Scientist: A tyrosine sits in a loop of our target, adenosylcobinamide kinase from Bacillota, facing a 69-residue minibinder.

The target sequence is MDLIIGGAYQGKLDYARERFHLEAEDLAFYENGYDTTRRCLCYLEQAVYDAVAAGRPFELPPLRADAVVICTDVSCGVVPMERVQRLWREEVGRTVCALARRADSVTRVFCGLSLRLK

The starting binder is SKFEKAMDNLEDLYEKASSGELTDEEKEFLLQSLRELEELVEAGKFGFSDEEVRIIVRKIRRVLEELER

Here is the predicted structure of the unmutated complex.
Amino acid sequence: MDLIIGGAYQGKLDYARERFHLEAEDLAFYENGYDTTRRCLCYLEQAVYDAVAAGRPFELPPLRADAVVICTDVSCGVVPMERVQRLWREEVGRTVCALARRADSVTRVFCGLSLRLK
Amino acid sequence: SKFEKAMDNLEDLYEKASSGELTDEEKEFLLQSLRELEELVEAGKFGFSDEEVRIIVRKIRRVLEELER
């Protein structure tokens, strides 16, 4: 499994598509769940938000051995006052850490640039 | 080239910031990311030449200024 992280609008999806040769049919976007038969799970933070907002524990979906996971790093220096936003950022952070430990690679994307972390 | 990709992405962000289409939350995330990017570029993490570093850092600062407007 390969993990791609970075801020919003940093070109994570374009990077992942180019590096892993992903076509549109390889991409799963969160719409009340993921199609986990697709290789690339896009914007995992949206699934985390749905669980947190519903008061449910977030559970990682089943991942293919060759999965590519794209997750926006929603951690920032300013802690939001709203409880759901705060819990969401914390849960995304925990999820990214758990994924990073099991990933074959971790890459952070900045404005179309990439930095291999693992 | 990765320099051209970075400059294109920064120009897109500048346009989004200027158009007013970004939420305050999106601006906050971008500010943090771009400040970190500036530090990494200056530290040589992407292997740009001195001239390329100067050009990219100037562009990053223009985007930061627009986001803070």

Colleague: That is target Tyr9. The structures and binding outcomes here are all computed, so experiments might show something different. Each candidate makes replacements in the running best, initially the starting binder, and only improvements carry forward.

Scientist: Binder Glu36, in helix 2, salt-bridges target Arg108 and rests against Phe110. Does p.Glu36Leu retain, exceed or fall short of the starting binding?

Colleague: It is predicted to retain it. Leucine keeps the contact with target Phe110, suggesting the salt bridge is dispensable.

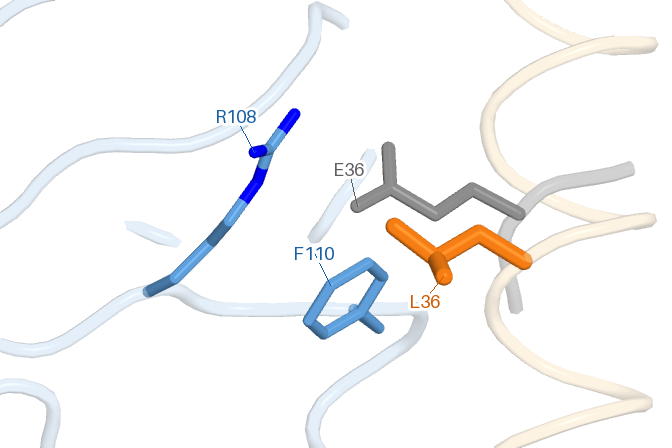
Binder p.Glu36Leu is shown with target Arg108 and Phe110, with the old side chain gray, the new orange and target residues blue. Here and below, any dashes link polar atoms that lie close in one sampled model; the discussion ignores those that don't recur across predictions.

Scientist: Binder Glu25, in helix 2, pairs with target Arg89. How does p.Glu25Arg affect recognition?

Colleague: Predicted recognition is essentially unchanged. Arginine hydrogen-bonds to the target's Val78 backbone and meets Pro80, perhaps offsetting the lost pairing.

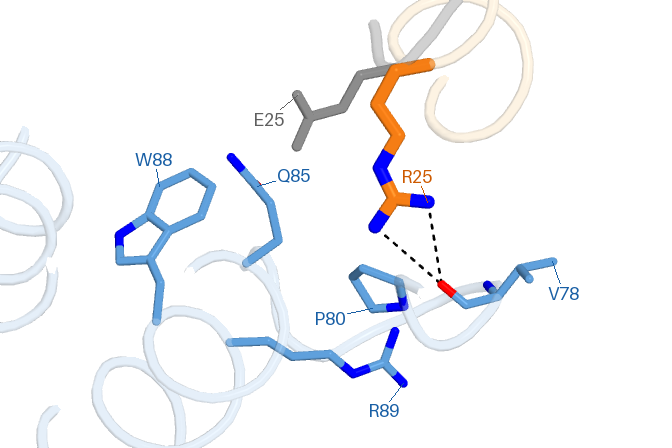
Binder p.Glu25Arg is shown with target Val78, Pro80 and Arg89.

Scientist: Binder Leu10, in helix 1, lies against target Cys111. Following p.Leu10Tyr, how does binding compare?

Colleague: It is predicted to be worse. The tyrosine cannot be placed reliably, so crowding by its ring is only a guess.

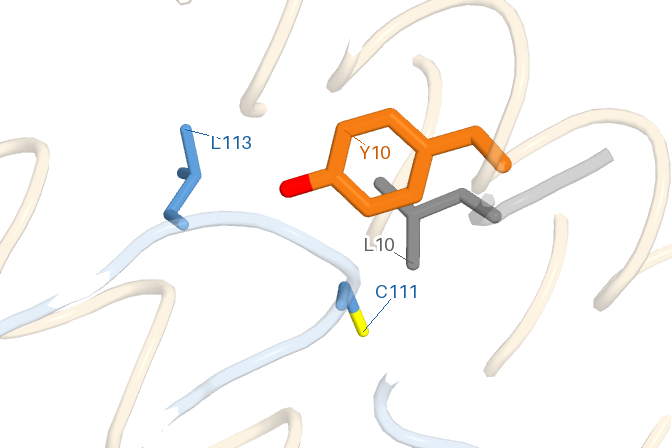
Binder p.Leu10Tyr is shown with target Cys111 and Leu113.

Scientist: Binder Lys45, in a loop, makes no lasting target contact. Does p.Lys45Arg match the running best?

Colleague: In predicted binding, yes. Arginine grazes target Leu115, while binder Gln32 and Leu40 reach target Cys76 and Leu115 respectively, apparently adding little.

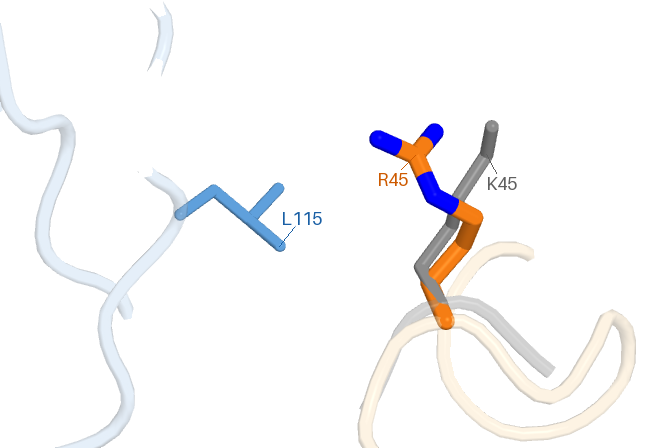
Binder p.Lys45Arg is shown with target Leu115.

Scientist: Binder Leu22, in a loop, leans on target Tyr9. What does p.Leu22Ser do to recognition?

Colleague: Predicted recognition suffers greatly. No reliable arrangement emerges, but small, polar serine probably cannot cover the aromatic ring as leucine does.

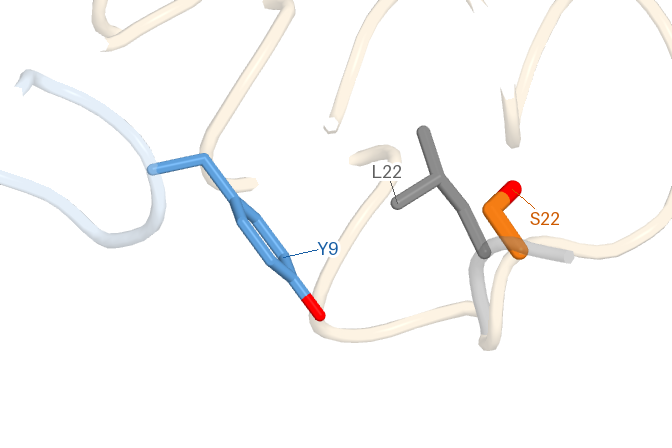
Binder p.Leu22Ser is overlaid on the earlier design's pose beside target Tyr9.

Scientist: Binder Phe29, in helix 2, contacts target Val74, Cys76 and Arg89. After p.Phe29Asp, how does the candidate compare?

Colleague: It is predicted to bind far better and becomes the running best. Aspartate only brushes target Ser75 and Arg89, while binder Leu40 gains target Leu115. A small acid may suit the arginine's surroundings better than a bulky ring.

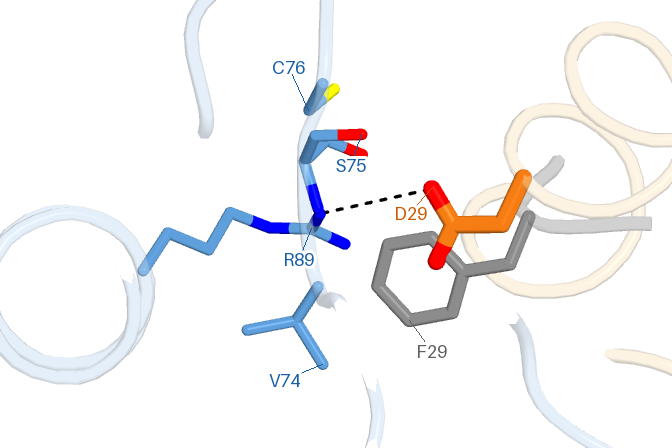
Binder p.Phe29Asp is shown with target Val74, Ser75, Cys76 and Arg89.

Scientist: Binder Ser33, in helix 2, skims target Gly7, Gln10 and Phe110. Does p.Ser33Glu retain, exceed or fall short of current binding?

Colleague: It exceeds it in the predictions and carries forward. Glutamate hydrogen-bonds to the target's Gly7 backbone, meets Gln10 and Phe110, and salt-bridges Arg108, so its longer reach probably helps. Binder Asn9 and Leu13 also engage target Tyr9, though binder Leu40 loses target Leu115.

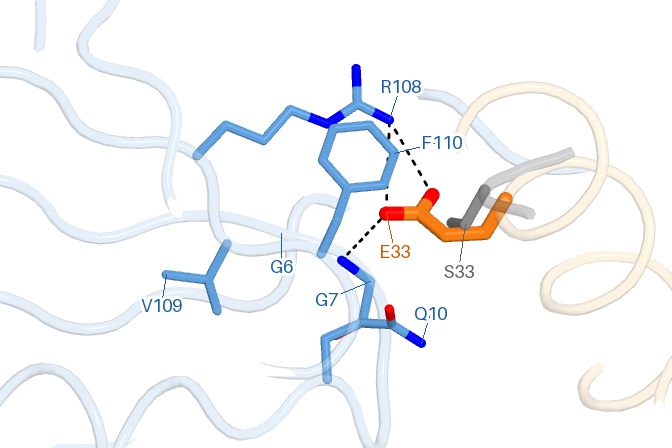
Binder p.Ser33Glu is shown with target Gly7, Gln10, Arg108 and Phe110.

Scientist: Binder Lys2, in helix 1, rests on target Leu113. What is the effect of p.Lys2Met on recognition?

Colleague: Modelled recognition suffers. Methionine still meets target Leu113, but binder Glu33 loses target Gln10. The lysine's charge may matter, although it has no evident partner.

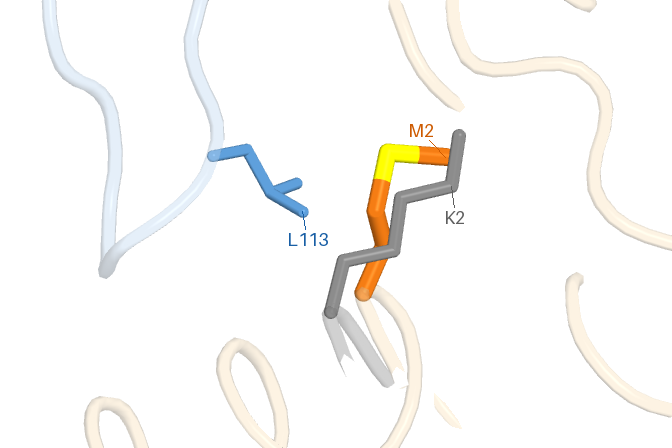
Binder p.Lys2Met is shown with target Leu113.

Scientist: Binder Glu26, in helix 2, lies against target Tyr9 and hydrogen-bonds to it. Following p.Glu26Ile, how does binding compare?

Colleague: It is computed to be worse. Isoleucine still touches the tyrosine, but its side chain cannot hydrogen-bond, which is the likely cost.

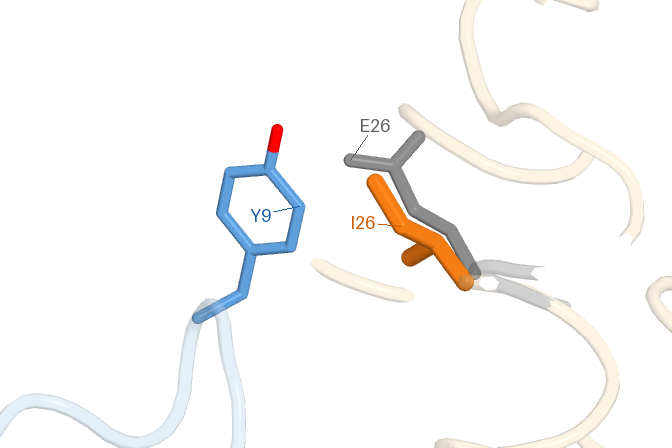
Binder p.Glu26Ile is shown with target Tyr9.

Scientist: Binder Leu13, in helix 1, also contacts target Tyr9. Where does p.Leu13Ile stand against the running best?

Colleague: It exceeds it in predicted binding and is kept. Isoleucine only lightly contacts target Tyr9, Gln10 and Cys111, which does not explain the gain.

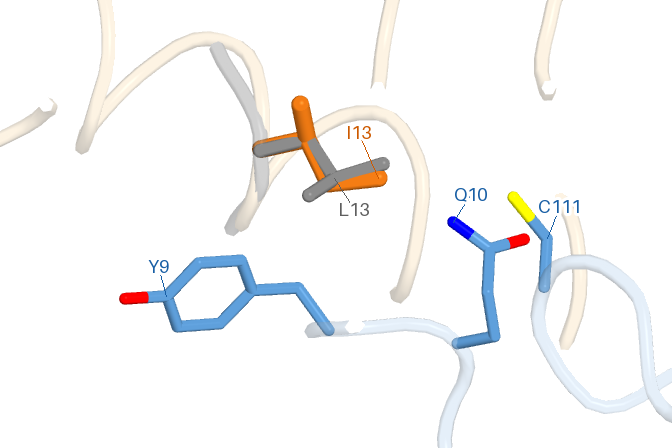
Binder p.Leu13Ile is shown with target Tyr9, Gln10 and Cys111.

Scientist: Binder Glu36 still engages target Arg108 and Phe110. How does p.Glu36Asn affect recognition?

Colleague: It looks essentially the same in the predictions. Asparagine just grazes target Phe110, and binder Glu33 loses some contacts while settling against target Gly7. Again, the acid at 36 seems optional.

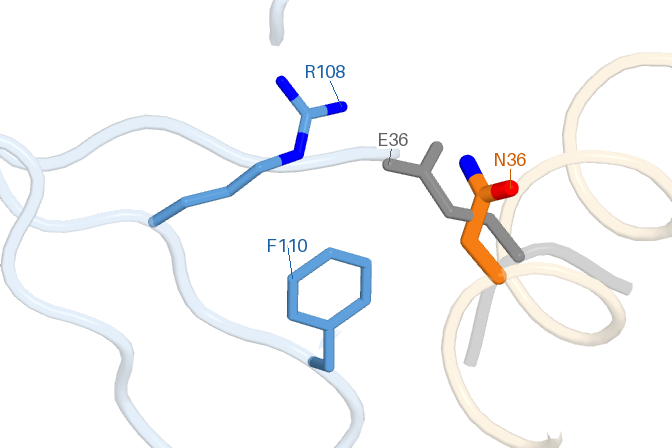
Binder p.Glu36Asn is shown with target Arg108 and Phe110.

Scientist: Binder Asp29 now salt-bridges target Arg89 and hydrogen-bonds to the Val78 backbone. After p.Asp29Tyr, how does the candidate compare?

Colleague: It is predicted to bind far worse. Tyrosine contacts target Val74, Cys76 and Arg89, even forming hydrogen bonds, but the salt bridge disappears and binder Glu28 and Glu33 lose contacts. Like phenylalanine, it may be too bulky here.

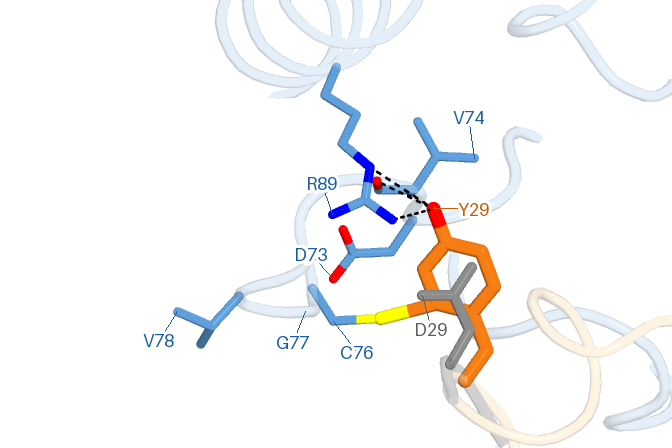
Binder p.Asp29Tyr is shown with target Val74, Cys76, Val78 and Arg89.

Scientist: Binder Ala6, in helix 1, touches target Leu113, and binder Leu22 touches target Tyr9. Do p.Ala6Val and p.Leu22Asp together retain, exceed or fall short of current binding?

Colleague: They are predicted to fall far short. Valine keeps its contact, but aspartate finds no steady partner and binder Glu26 loses target Tyr9. The earlier serine points suspicion at position 22, though neither replacement is isolated.

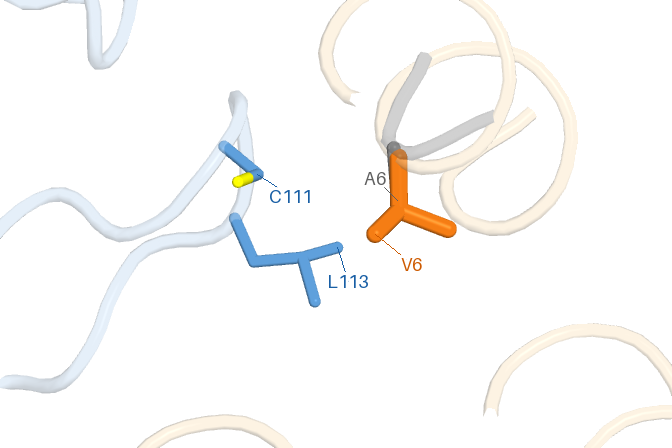
Binder p.Ala6Val is shown with target Cys111 and Leu113.

Scientist: Binder Lys5, in helix 1, pairs with target Glu18, while binder Glu25 now skims target Pro80, Gln85 and Arg89. What do p.Lys5Arg and p.Glu25Gln together do to recognition?

Colleague: Predicted recognition hardly changes, so neither is kept. Arginine preserves the salt bridge, and glutamine hydrogen-bonds to the target's Val78 backbone and meets Arg89. These look like roughly even exchanges.

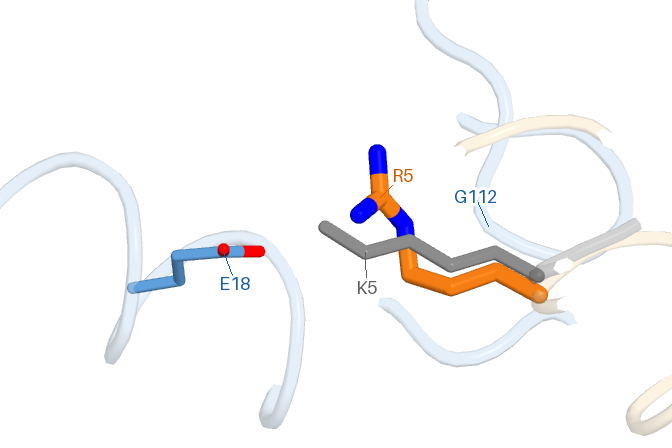
Binder p.Lys5Arg is shown with target Glu18 and Gly112.

Scientist: Binder Asn9, in helix 1, hydrogen-bonds to the target's Tyr9 backbone and touches Gln10 and Cys111. Following p.Asn9Tyr, how does binding compare?

Colleague: It is modelled as comparable. The ring spans target Gln10, Gly11, Cys111 and Gly112, and a hydrogen bond to target Asp14 may compensate for the lost backbone bond.

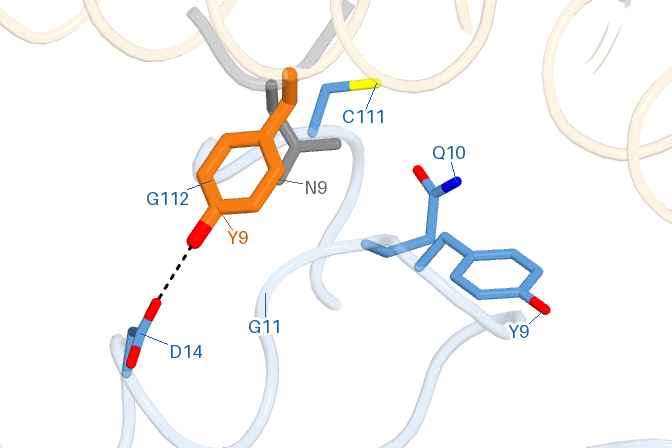
Binder p.Asn9Tyr is shown with target Tyr9, Gln10, Asp14 and Cys111.

Scientist: Binder Gln32, in helix 2, lies against target Gly77. Does p.Gln32Tyr hold, raise or lower binding?

Colleague: Predicted binding holds. Tyrosine meets target Cys76 instead, while binder Glu33 loses its backbone bond but still touches target Gly7. Gains and losses may cancel.

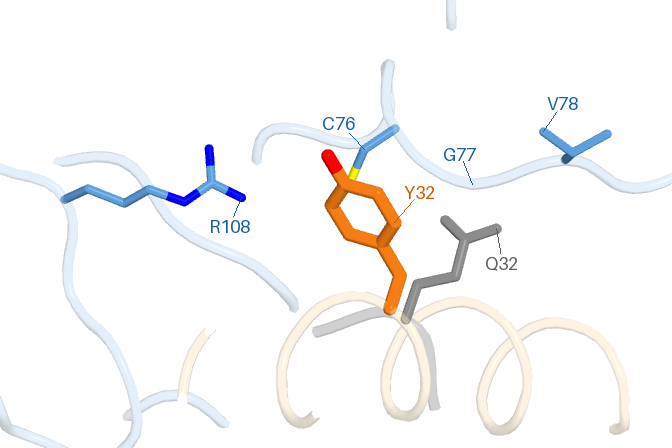
Binder p.Gln32Tyr is shown with target Cys76, Gly77, Val78 and Arg108.

Scientist: Returning to binder Lys2, against target Leu113, how does p.Lys2Glu affect recognition?

Colleague: Predicted recognition suffers. Glutamate scarcely reaches target Leu113. Since neutral methionine also does worse, lysine may contribute both its long chain and its positive charge.

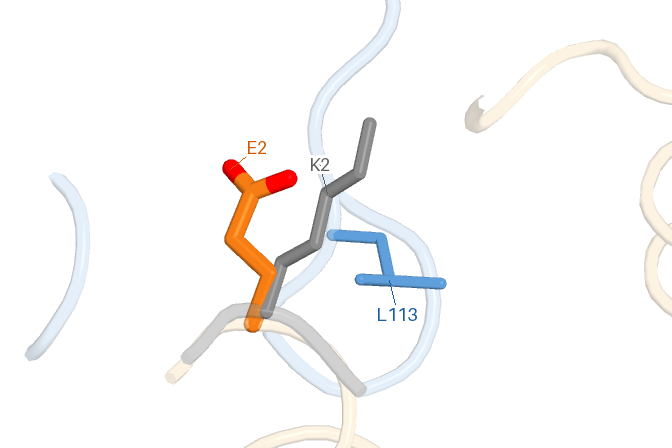
Binder p.Lys2Glu is shown with target Leu113.

Scientist: Binder Glu33 engages target Gly7, Gln10, Arg108 and Phe110. After p.Glu33His, how does the candidate compare?

Colleague: It is expected to bind comparably. Histidine contacts only target Gly7, and binder Glu28 and Asp29 lose contacts too, so the tie is hard to explain. Reaching target Gly7 may matter more than charge.

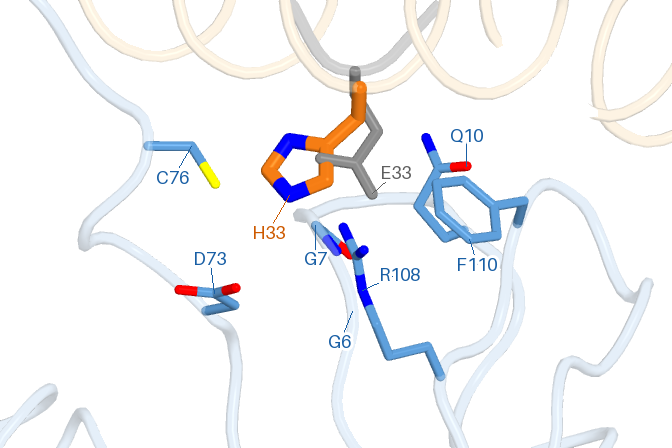
Binder p.Glu33His is shown with target Gly7, Gln10, Arg108 and Phe110.

Scientist: Binder Glu25 still skims target Pro80, Gln85 and Arg89, and binder Leu37, in helix 2, contacts target Phe110 and Cys111. Do p.Glu25Gln and p.Leu37Phe together retain, exceed or fall short of current binding?

Colleague: They are predicted to exceed it, and both are kept. Glutamine again engages target Val78 and Arg89, phenylalanine adds target Leu113 to leucine's contacts, and binder Phe46 gains target Phe110. Fuller hydrophobic packing is a plausible reason, but neither replacement is tested alone.

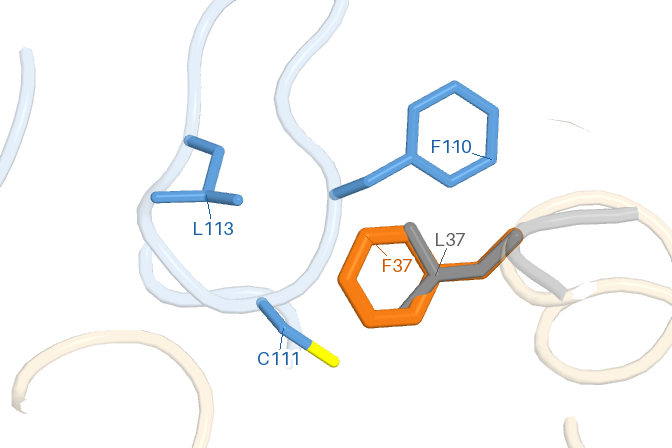
Binder p.Leu37Phe is shown with target Phe110, Cys111 and Leu113.

Scientist: Which design is best overall?

Colleague: The one combining p.Leu13Ile, p.Glu25Gln, p.Phe29Asp, p.Ser33Glu and p.Leu37Phe. It is predicted to bind far better than the start, with a confidently modelled interface.

Its sequence is SKFEKAMDNLEDIYEKASSGELTDQEKEDLLQELREFEELVEAGKFGFSDEEVRIIVRKIRRVLEELER

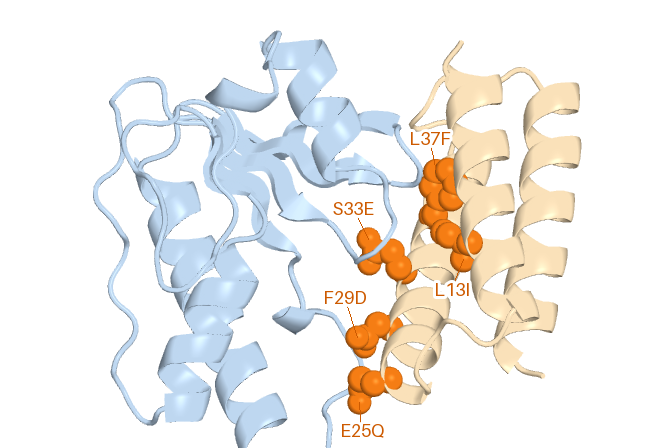
The final complex shows the target in pale blue and the binder in pale orange, with side chains that differ from the start as orange spheres.

Scientist: What does this target want from a binder?

Colleague: Around target Tyr9, the predictions favor a binder with hydrophobic Leu22, hydrogen-bonding Glu26, and isoleucine over leucine at 13. Near target Arg89, they favor a small acid at binder position 29, and beside target Gly7, something longer than serine at 33, either glutamate or histidine. The target's Phe110, Cys111 and Leu113 take nonpolar cover from binder Ala6, Leu10, Phe37, Leu40, Phe46 and Phe48.

In the binder, the predictions argue against aromatic rings at 29, tyrosine at 10, small polar residues at 22, and giving up Lys2 or the hydrogen bond at 26. Positions 5, 9, 25, 32, 36 and 45 tolerate the replacements tried, and extra contacts alone do not ensure better predicted binding.